# A nanobody against a plasmid maintenance killer protein

The target is a plasmid maintenance system killer protein from Bacilli. The site spans several strands, a neighbouring helix and an acidic loop. The binder is a 124-residue nanobody, numbered sequentially rather than by an antibody scheme.

Target sequence: MKIYSTTKLLKILRSKELMNKRFGSKRGTLIQRRITEFKAADTLEDIKHLPPQRLHKLTGNRANEFAVNVNENYRIVFYALDVNDEITVNKHKAVSVYIKEVVDYHEA

Starting nanobody: QVQLQESGGGLVQAGGSLRLSCATSTHISNLKLVAWFRQAPGKEREFVAVLVTQLDITDYANSVKNRFTISRDNAKNTVYLQMNSLKPEDTAVYYCAAAYRIPHYANANNWKNWGQGTQVTVSS

Computed backbone of the complex, before any changes:
């Protein structure tokens, strides 16, 4: 899949040095693994809802957003886009992602 | 093909403010991106700001972050660039650009739809 984001975050995600500086070496390696999995996938359907990825759709006012786990404490939050760059919640139609944030958040 | 018309350029003192407008020939929701670029004499066209219309996300070049704000008025089919704390280094022709697809938008070569430009001159 194609990966989009803000210029700052995209620069960080493309550099092991910046990734390690921003997130630390262990977390940076796990984030890079998720990015590699996104790049290798044809659609979001290829990303698993089971560990380690735990792909899931968010709820409430974030119902158009997905997340994958990096570890217990960190997630990649993103929009899924179809072939026309339209927002989709259908994993089979999702051929690209716009990464919104990489964050430490819990259920509260 | 969308037509873009910039306005609001002019001469302003350093530290001053200016608001640029980009009138679009179509509803902004028909576009995936609307952006501002600028070109100083002898330099390449550089990214300033972008609006990702469907996600309502904004992004900025580092050099203008916290001084410039991109916004829109859907009823007027217009995108704005509010420029505050202007510096002589901000002197350039400012271009509005639009896209029907989401490219890697910081690269000017990825854009096909441009306005004519408006001159902004910041005096010391």
């Amino acid at each position: 899949m194609k990966i989009y984001s803000t210029t700052k975050l995209l620069k960080i995600l493309r550099s092991k040095e910046l990734m390690n500086k921003r997130f630390g070496s262990k977390r940076g390696t796990l984030i890079q693994r998720r990015i590699t999995e996104f790049k290798a996938a044809d659609t979001l359907e290829d990303i698993k809802h089971l560990p380690p990825q735990r792909l899931h759709k968010l709820t409430g006012n974030r119902a158009n957003e997905f997340a994958v786990n990096v570890n217990e404490n960190y997630r990649i939050v993103f929009y899924a886009l179809d072939v026309n760059d339209e927002i989709t919640v259908n994993k089979h139609k999702a051929v690209s992602v716009y990464i919104k944030e990489v964050v430490d958040y819990h259920e509260a | 093909q969308v037509q873009l018309q910039e306005s609001g350029g002019g001469l302003v003192q350093a530290g001053g403010s200016l608001r640029l407008s980009c009138a679009t020939s179509t509803h902004i929701s028909n576009l995936k991106l609307v952006a501002w670029f600028r070109q100083a004499p002898g330099k390449e066209r550089e990214f300033v700001a972008v609006l990702v219309t469907q996600l309502d996300i904004t992004d900025y070049a580092n050099s203008v972050k916290n001084r410039f704000t991109i916004s829109r008025d859907n009823a007027k089919n217009t995108v704005y660039l509010q420029m505050n704390s202007l510096k002589p280094e901000d002197t350039a022709v400012y271009y509005c650009a639009a896209a029907y697809r989401i490219p890697h938008y910081a690269n000017a070569n990825n854009w096909k739809n441009w306005g004519q430009g408006t001159q902004v001159t910041v005096s010391s």

All structures and binding outcomes here are computed predictions, not measurements. Each step makes substitutions in the reference, the best design so far.

## CDR3 and the target's first strand

The first step combines D56N, H104Y and A106S. Binder D56 in CDR2 has no steady contact. In CDR3, H104 lies against target Y4 and hydrogen-bonds to R14, while A106 grazes T7. Is this variant a poorer binder than the start?

No, it is predicted to bind far better and becomes the reference. Y104 rests on target Y4 and L10 and hydrogen-bonds to the I3 backbone. Contacts at the other two positions are unchanged, so the larger ring is a plausible, though not isolated, cause.

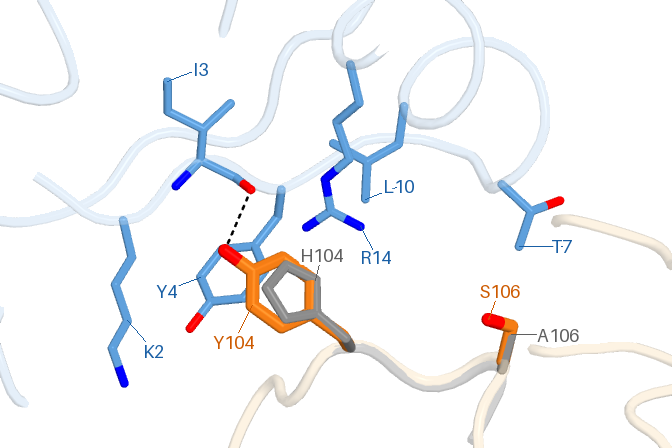
H104Y and A106S near target I3, Y4, T7 and L10, with old side chains gray, new ones orange and target residues blue. The close-ups each come from a single predicted structure, whose polar contacts are dashed; the description keeps to bonds found in a majority of the models.

Binder V52 in CDR2 only brushes target Y98, and P103 brushes Y4. Do V52P and P103N help, hurt or leave binding alone?

They help in the prediction and are carried forward. Neither new residue makes much contact, but binder N56 gains a backbone hydrogen bond to target Y79, I57 reaches K100 and Y104 reaches K2, while I102 loses its backbone bond to Y4. Exchanging prolines may let the loops settle differently.

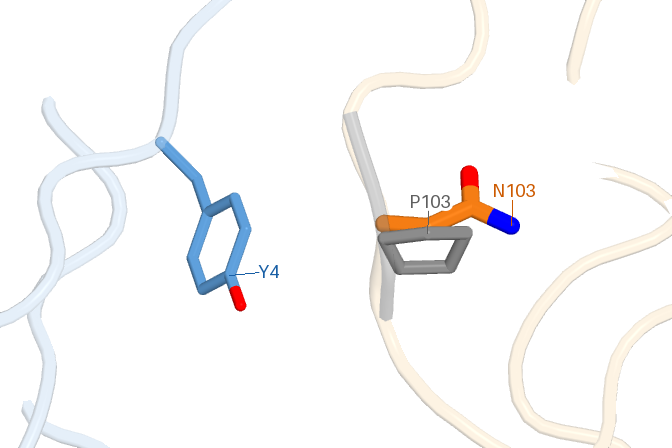
P103N beside target Y4.

Binder I102 sits against target Y4 and D85, bonding to D85 through its backbone, and S106 now rests on T7. Would I102T with S106N tend to improve or spoil binding?

The pair is predicted to spoil it badly, leaving no reliable pose. Smaller, polar threonine may cover Y4 poorly, though N106 could also contribute.

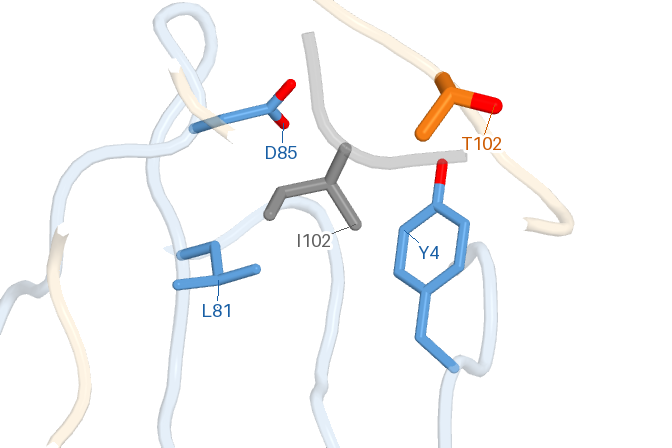
I102T laid onto the reference pose, near target Y4, L81 and D85.

## The start of the helix and the acidic loop

Binder D59 in CDR2 touches target T6 and hydrogen-bonds to T7's side chain and backbone. Y105 lies on T7 and bonds to Y98 and the S5 backbone. Are D59V and Y105L likely to improve, impair or maintain binding?

They likely impair it severely, and the model cannot place the binder confidently. Neither new side chain can form hydrogen bonds, which probably matters on this polar patch.

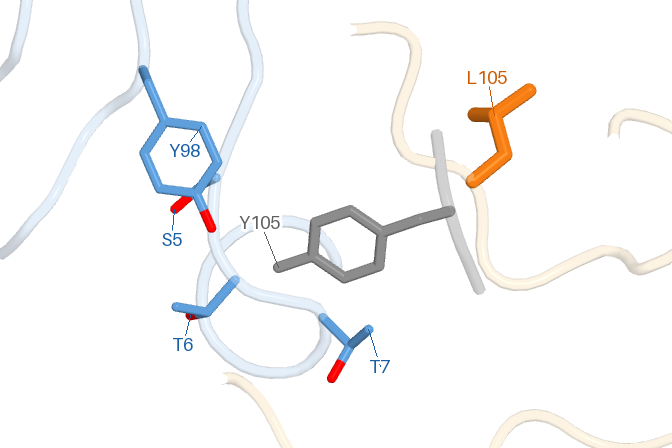
Y105L laid onto the reference pose, near target S5, T6, T7 and Y98.

Binder K32 in CDR1 leans on target D85 and forms a salt bridge with E86. Y104 covers K2, Y4 and L10 and bonds to the I3 backbone. Does K32I with Y104N make a poorer binder?

Yes, a far poorer one by prediction, with no dependable pose. Losing either the positive charge or the ring could be responsible.

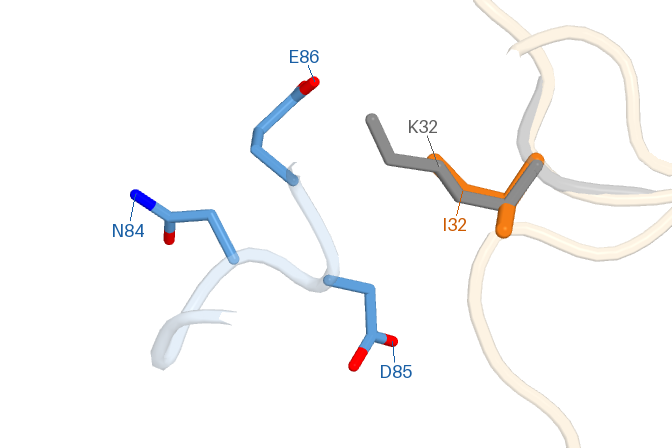
K32I laid onto the reference pose, near target N84, D85 and E86.

The same two residues, with the same contacts, next undergo K32R and Y104L. Is that helpful, harmful or neutral?

It is computed to be harmful. R32 keeps lysine's contacts and adds a bond to the target N84 backbone, but L104 touches only Y4, and binder N56 loses its bond to Y79. The shrunken contact at 104 seems the likelier cause.

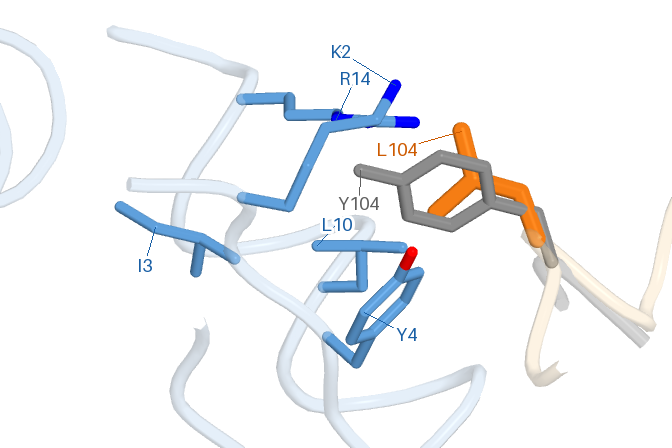
Y104L near target K2, I3, Y4, L10 and R14.

## Both sides of the site

Binder L55 in CDR2 nestles against target Y79, I87 and Y98. R101 in CDR3 pairs with D85 and bonds to the V83 backbone. Should L55G with R101K improve or spoil binding?

Predicted binding suffers greatly, and no clear pose emerges. Glycine leaves the hydrophobic patch uncovered, and lysine may not reproduce arginine's two interactions.

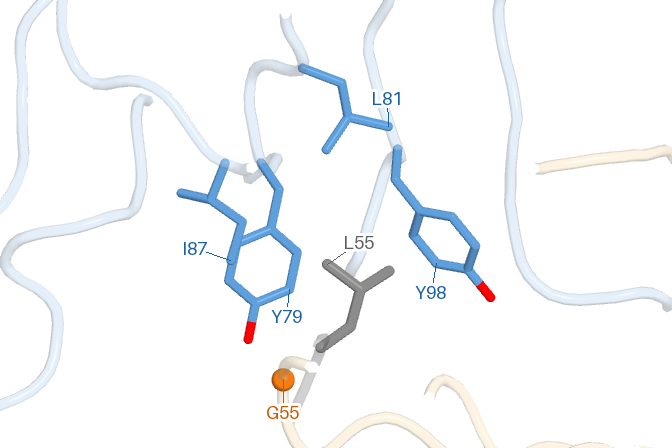
L55G laid onto the reference pose, near target Y79, L81, I87 and Y98.

Binder N56 bonds through its backbone to target Y79, Y104 spans K2, I3, Y4 and L10, and S106 rests on T7. Would N56D, Y104F and S106A improve, impair or maintain binding?

They likely maintain it, and the reference stays. D56 keeps the backbone bond, A106 grazes T7, and F104 covers Y4 and L10 without the K2 contact or I3 bond. With 56 and 106 restored to their starting residues, this suggests that the ring matters more than its hydroxyl.

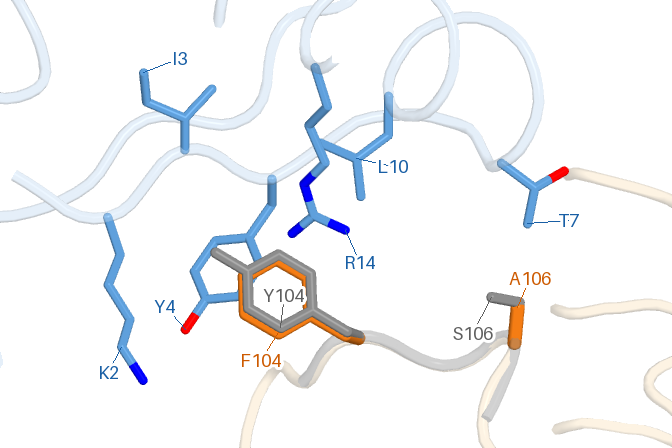
Y104F and S106A near target I3, Y4, T7 and L10.

Binder D59 holds target T6 and T7, while N103 skims Y4. Is the variant with D59Y and N103F a poorer binder?

Yes, it is predicted to be much poorer, and its placement is uncertain. A bulky ring probably cannot mimic aspartate's bonds to T7, although F103 may share the blame.

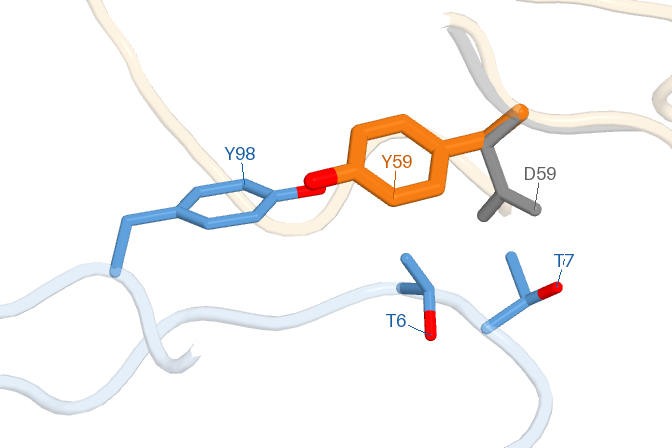
D59Y laid onto the reference pose, near target T6, T7 and Y98.

## CDR2 and the edges of CDR3

Binder Q54 now only brushes target E86 and I87, and W111 in CDR3 has no steady contact. Do Q54N and W111F help, hurt or do neither?

They help in the model, and this variant becomes the reference. The shorter N54 hydrogen-bonds to the target D85 backbone, while F111 still makes no steady contact. Either substitution could account for the gain.

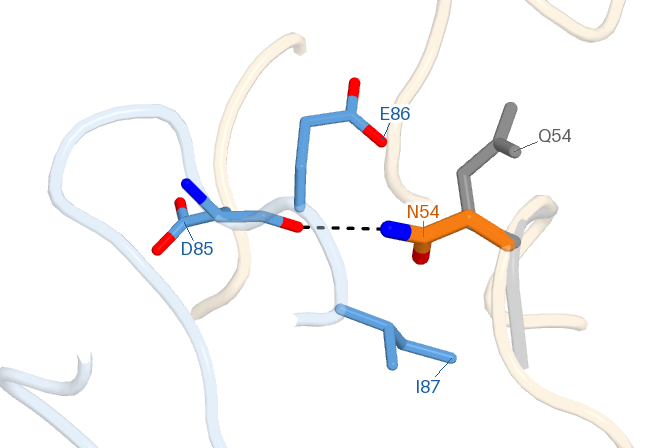
Q54N beside target D85, E86 and I87.

Binder N54 has that bond to D85, and N103 still skims Y4. Would N54Q with N103H tend to improve or spoil binding?

The prediction says neither, so the reference stands. Q54 returns to brushing E86 and I87, H103 skims Y4, and binder S106 slips off T7. The D85 bond therefore seems dispensable, and contacts alone do not explain the previous gain.

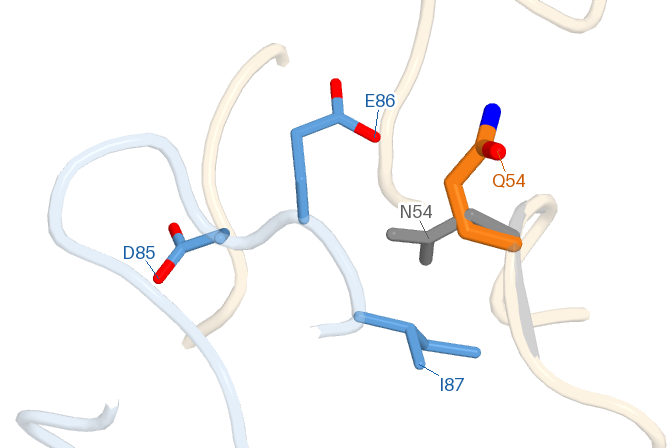
N54Q beside target D85, E86 and I87.

Binder N56 bonds to target Y79, Y104 covers K2, I3, Y4 and L10, and S106 meets T7. What is the likely effect of N56D, Y104N and S106T?

They likely impair binding. D56 and T106 keep their contacts, but N104 hardly reaches Y4. Binder Y105 also leaves T7, and framework K65 approaches the like-charged target K8. Loss of the ring is the most plausible cause.

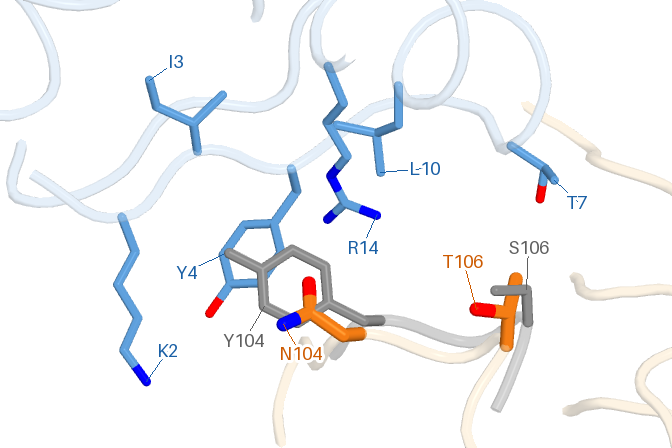
Y104N and S106T near target I3, Y4, T7 and L10.

Binder L55 covers target Y79, I87 and Y98, while Y105 touches T7 and Y98 and bonds to S5 and Y98. Do L55D and Y105R make a poorer binder?

Yes, far poorer in the prediction, with no trustworthy pose. Both put charge against uncharged partners, where shedding water is probably costly.

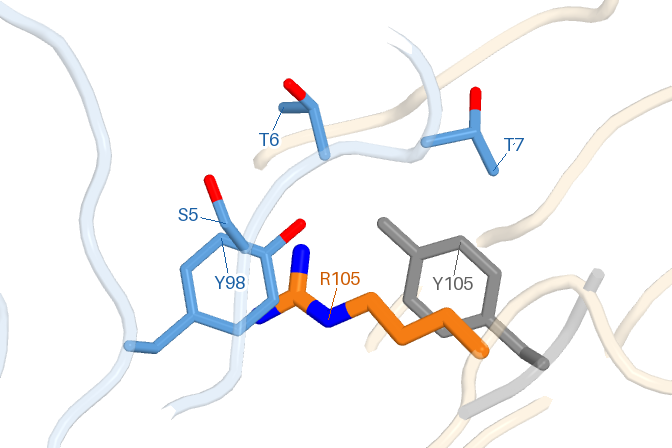
Y105R laid onto the reference pose, near target S5, T6, T7 and Y98.

Binder A99 in CDR3 has no steady contact, and N103 grazes target Y4. Are A99S and N103H helpful, harmful or neutral?

They are predicted to be neutral and are not kept. S99 stays clear of the target and H103 grazes Y4, though binder S106 loses touch with T7. Both positions appear peripheral.

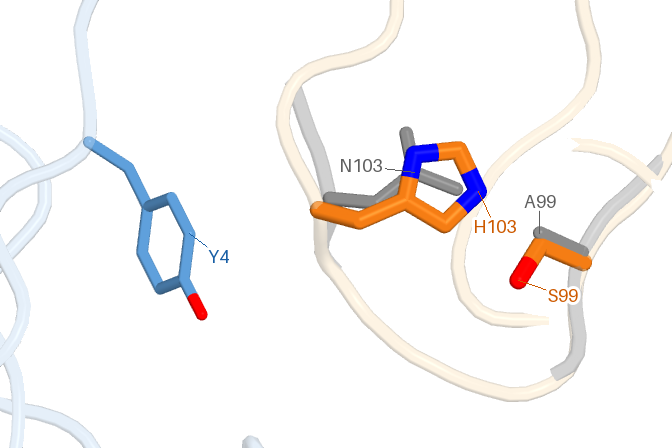
N103H and A99S, with target Y4.

## The hydrophobic patch and its surroundings

Binder L55 lies on target Y79, I87 and Y98, and R101 engages D85 and the V83 backbone. Would L55F with R101H improve or spoil binding?

The pair is expected to spoil it. F55 keeps all three partners and binder I57 gains Y79, though N56 loses its bond there. H101 manages only a hydrogen bond to D85, so the missing salt bridge and V83 bond may explain the decline.

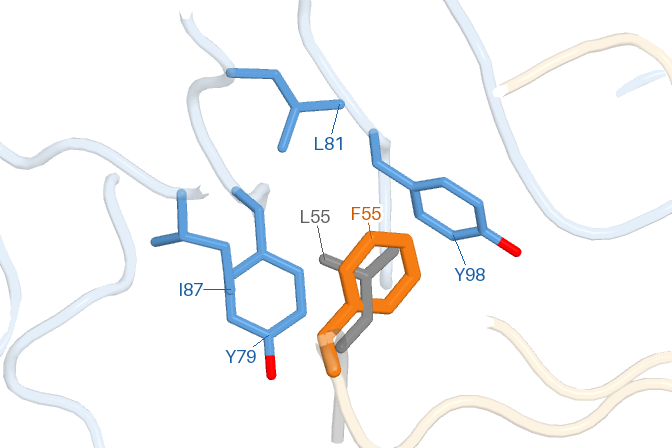
L55F against target Y79, L81, I87 and Y98.

Binder N54 bonds to the target D85 backbone, and S106 rests on T7. Are N54L and S106R likely to improve, impair or maintain binding?

They likely impair it greatly, and the model settles on no convincing pose. Leucine may suit the acidic loop poorly, or arginine may crowd a spot that has accepted small residues.

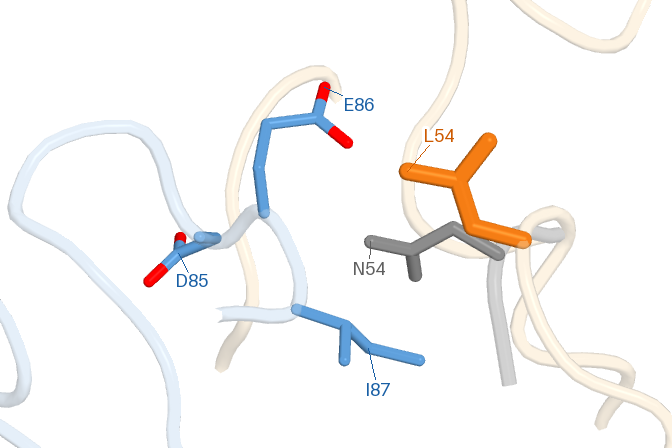
N54L laid onto the reference pose, near target D85, E86 and I87.

Binder D59 touches target T6 and bonds to T7, while I102 lies against Y4 and D85 with a backbone bond to D85. Is the variant with D59G and I102L a poorer binder?

Yes, it is computed to be much poorer. L102 still touches Y4 and D85 but lacks the backbone bond, and G59 makes no steady contact, although binder Y105 picks up T6. Losing aspartate's bonds is probably a large part of the cost.

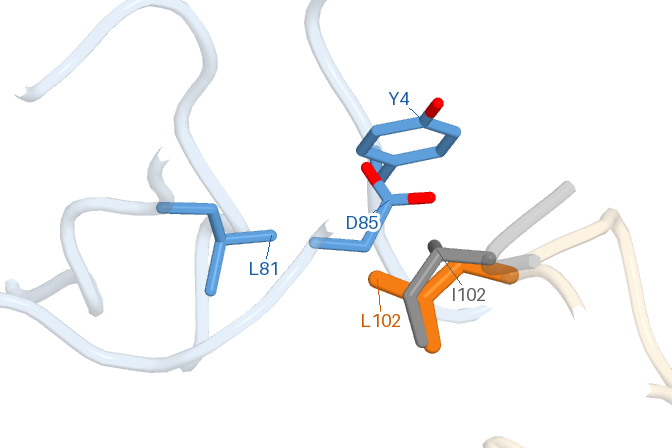
I102L near target Y4, L81 and D85.

Binder L55 covers target Y79, I87 and Y98, and Y104 covers K2, I3, Y4 and L10. Do L55R and Y104I help, hurt or do neither?

They hurt badly in the prediction, leaving the pose unresolved. Arginine brings charge to a hydrophobic patch, and isoleucine probably cannot match the ring's broad surface.

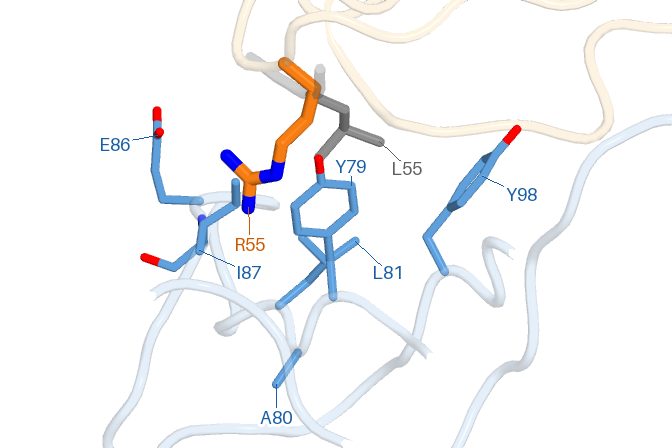
L55R laid onto the reference pose, near target Y79, E86, I87 and Y98.

## What the target wants

The best design carries V52P, Q54N, D56N, P103N, H104Y, A106S and W111F. It is predicted to bind far better than the start, with a confidently modelled interface.

Final nanobody: QVQLQESGGGLVQAGGSLRLSCATSTHISNLKLVAWFRQAPGKEREFVAVLPTNLNITDYANSVKNRFTISRDNAKNTVYLQMNSLKPEDTAVYYCAAAYRINYYSNANNFKNWGQGTQVTVSS

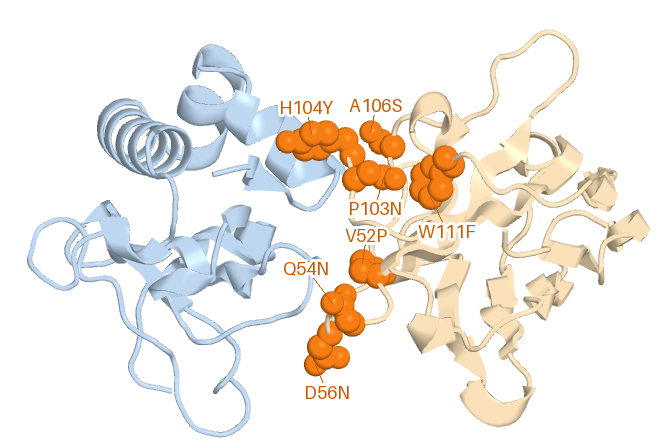
The final complex, with the target pale blue, the binder pale orange and side chains that differ from the start as orange spheres.

Because substitutions came in groups, preferences at single positions are inferences. The predictions favor tyrosine or phenylalanine at binder 104 over target Y4 and L10, isoleucine at 102 against Y4 and D85, and leucine at 55 on Y79, I87 and Y98. Near target T7 they favor the hydrogen bonds of binder D59 and Y105, with a small residue at 106. At the acidic loop they favor binder R101 opposite D85, a positive side chain at 32 opposite E86, and an amide at 54.

Binder 56, 99 and 103 tolerate the modest polar swaps tried. The predictions argue against charge or glycine at 55, nonaromatic residues at 104, bulk at 106, and replacing D59, R101 or Y105.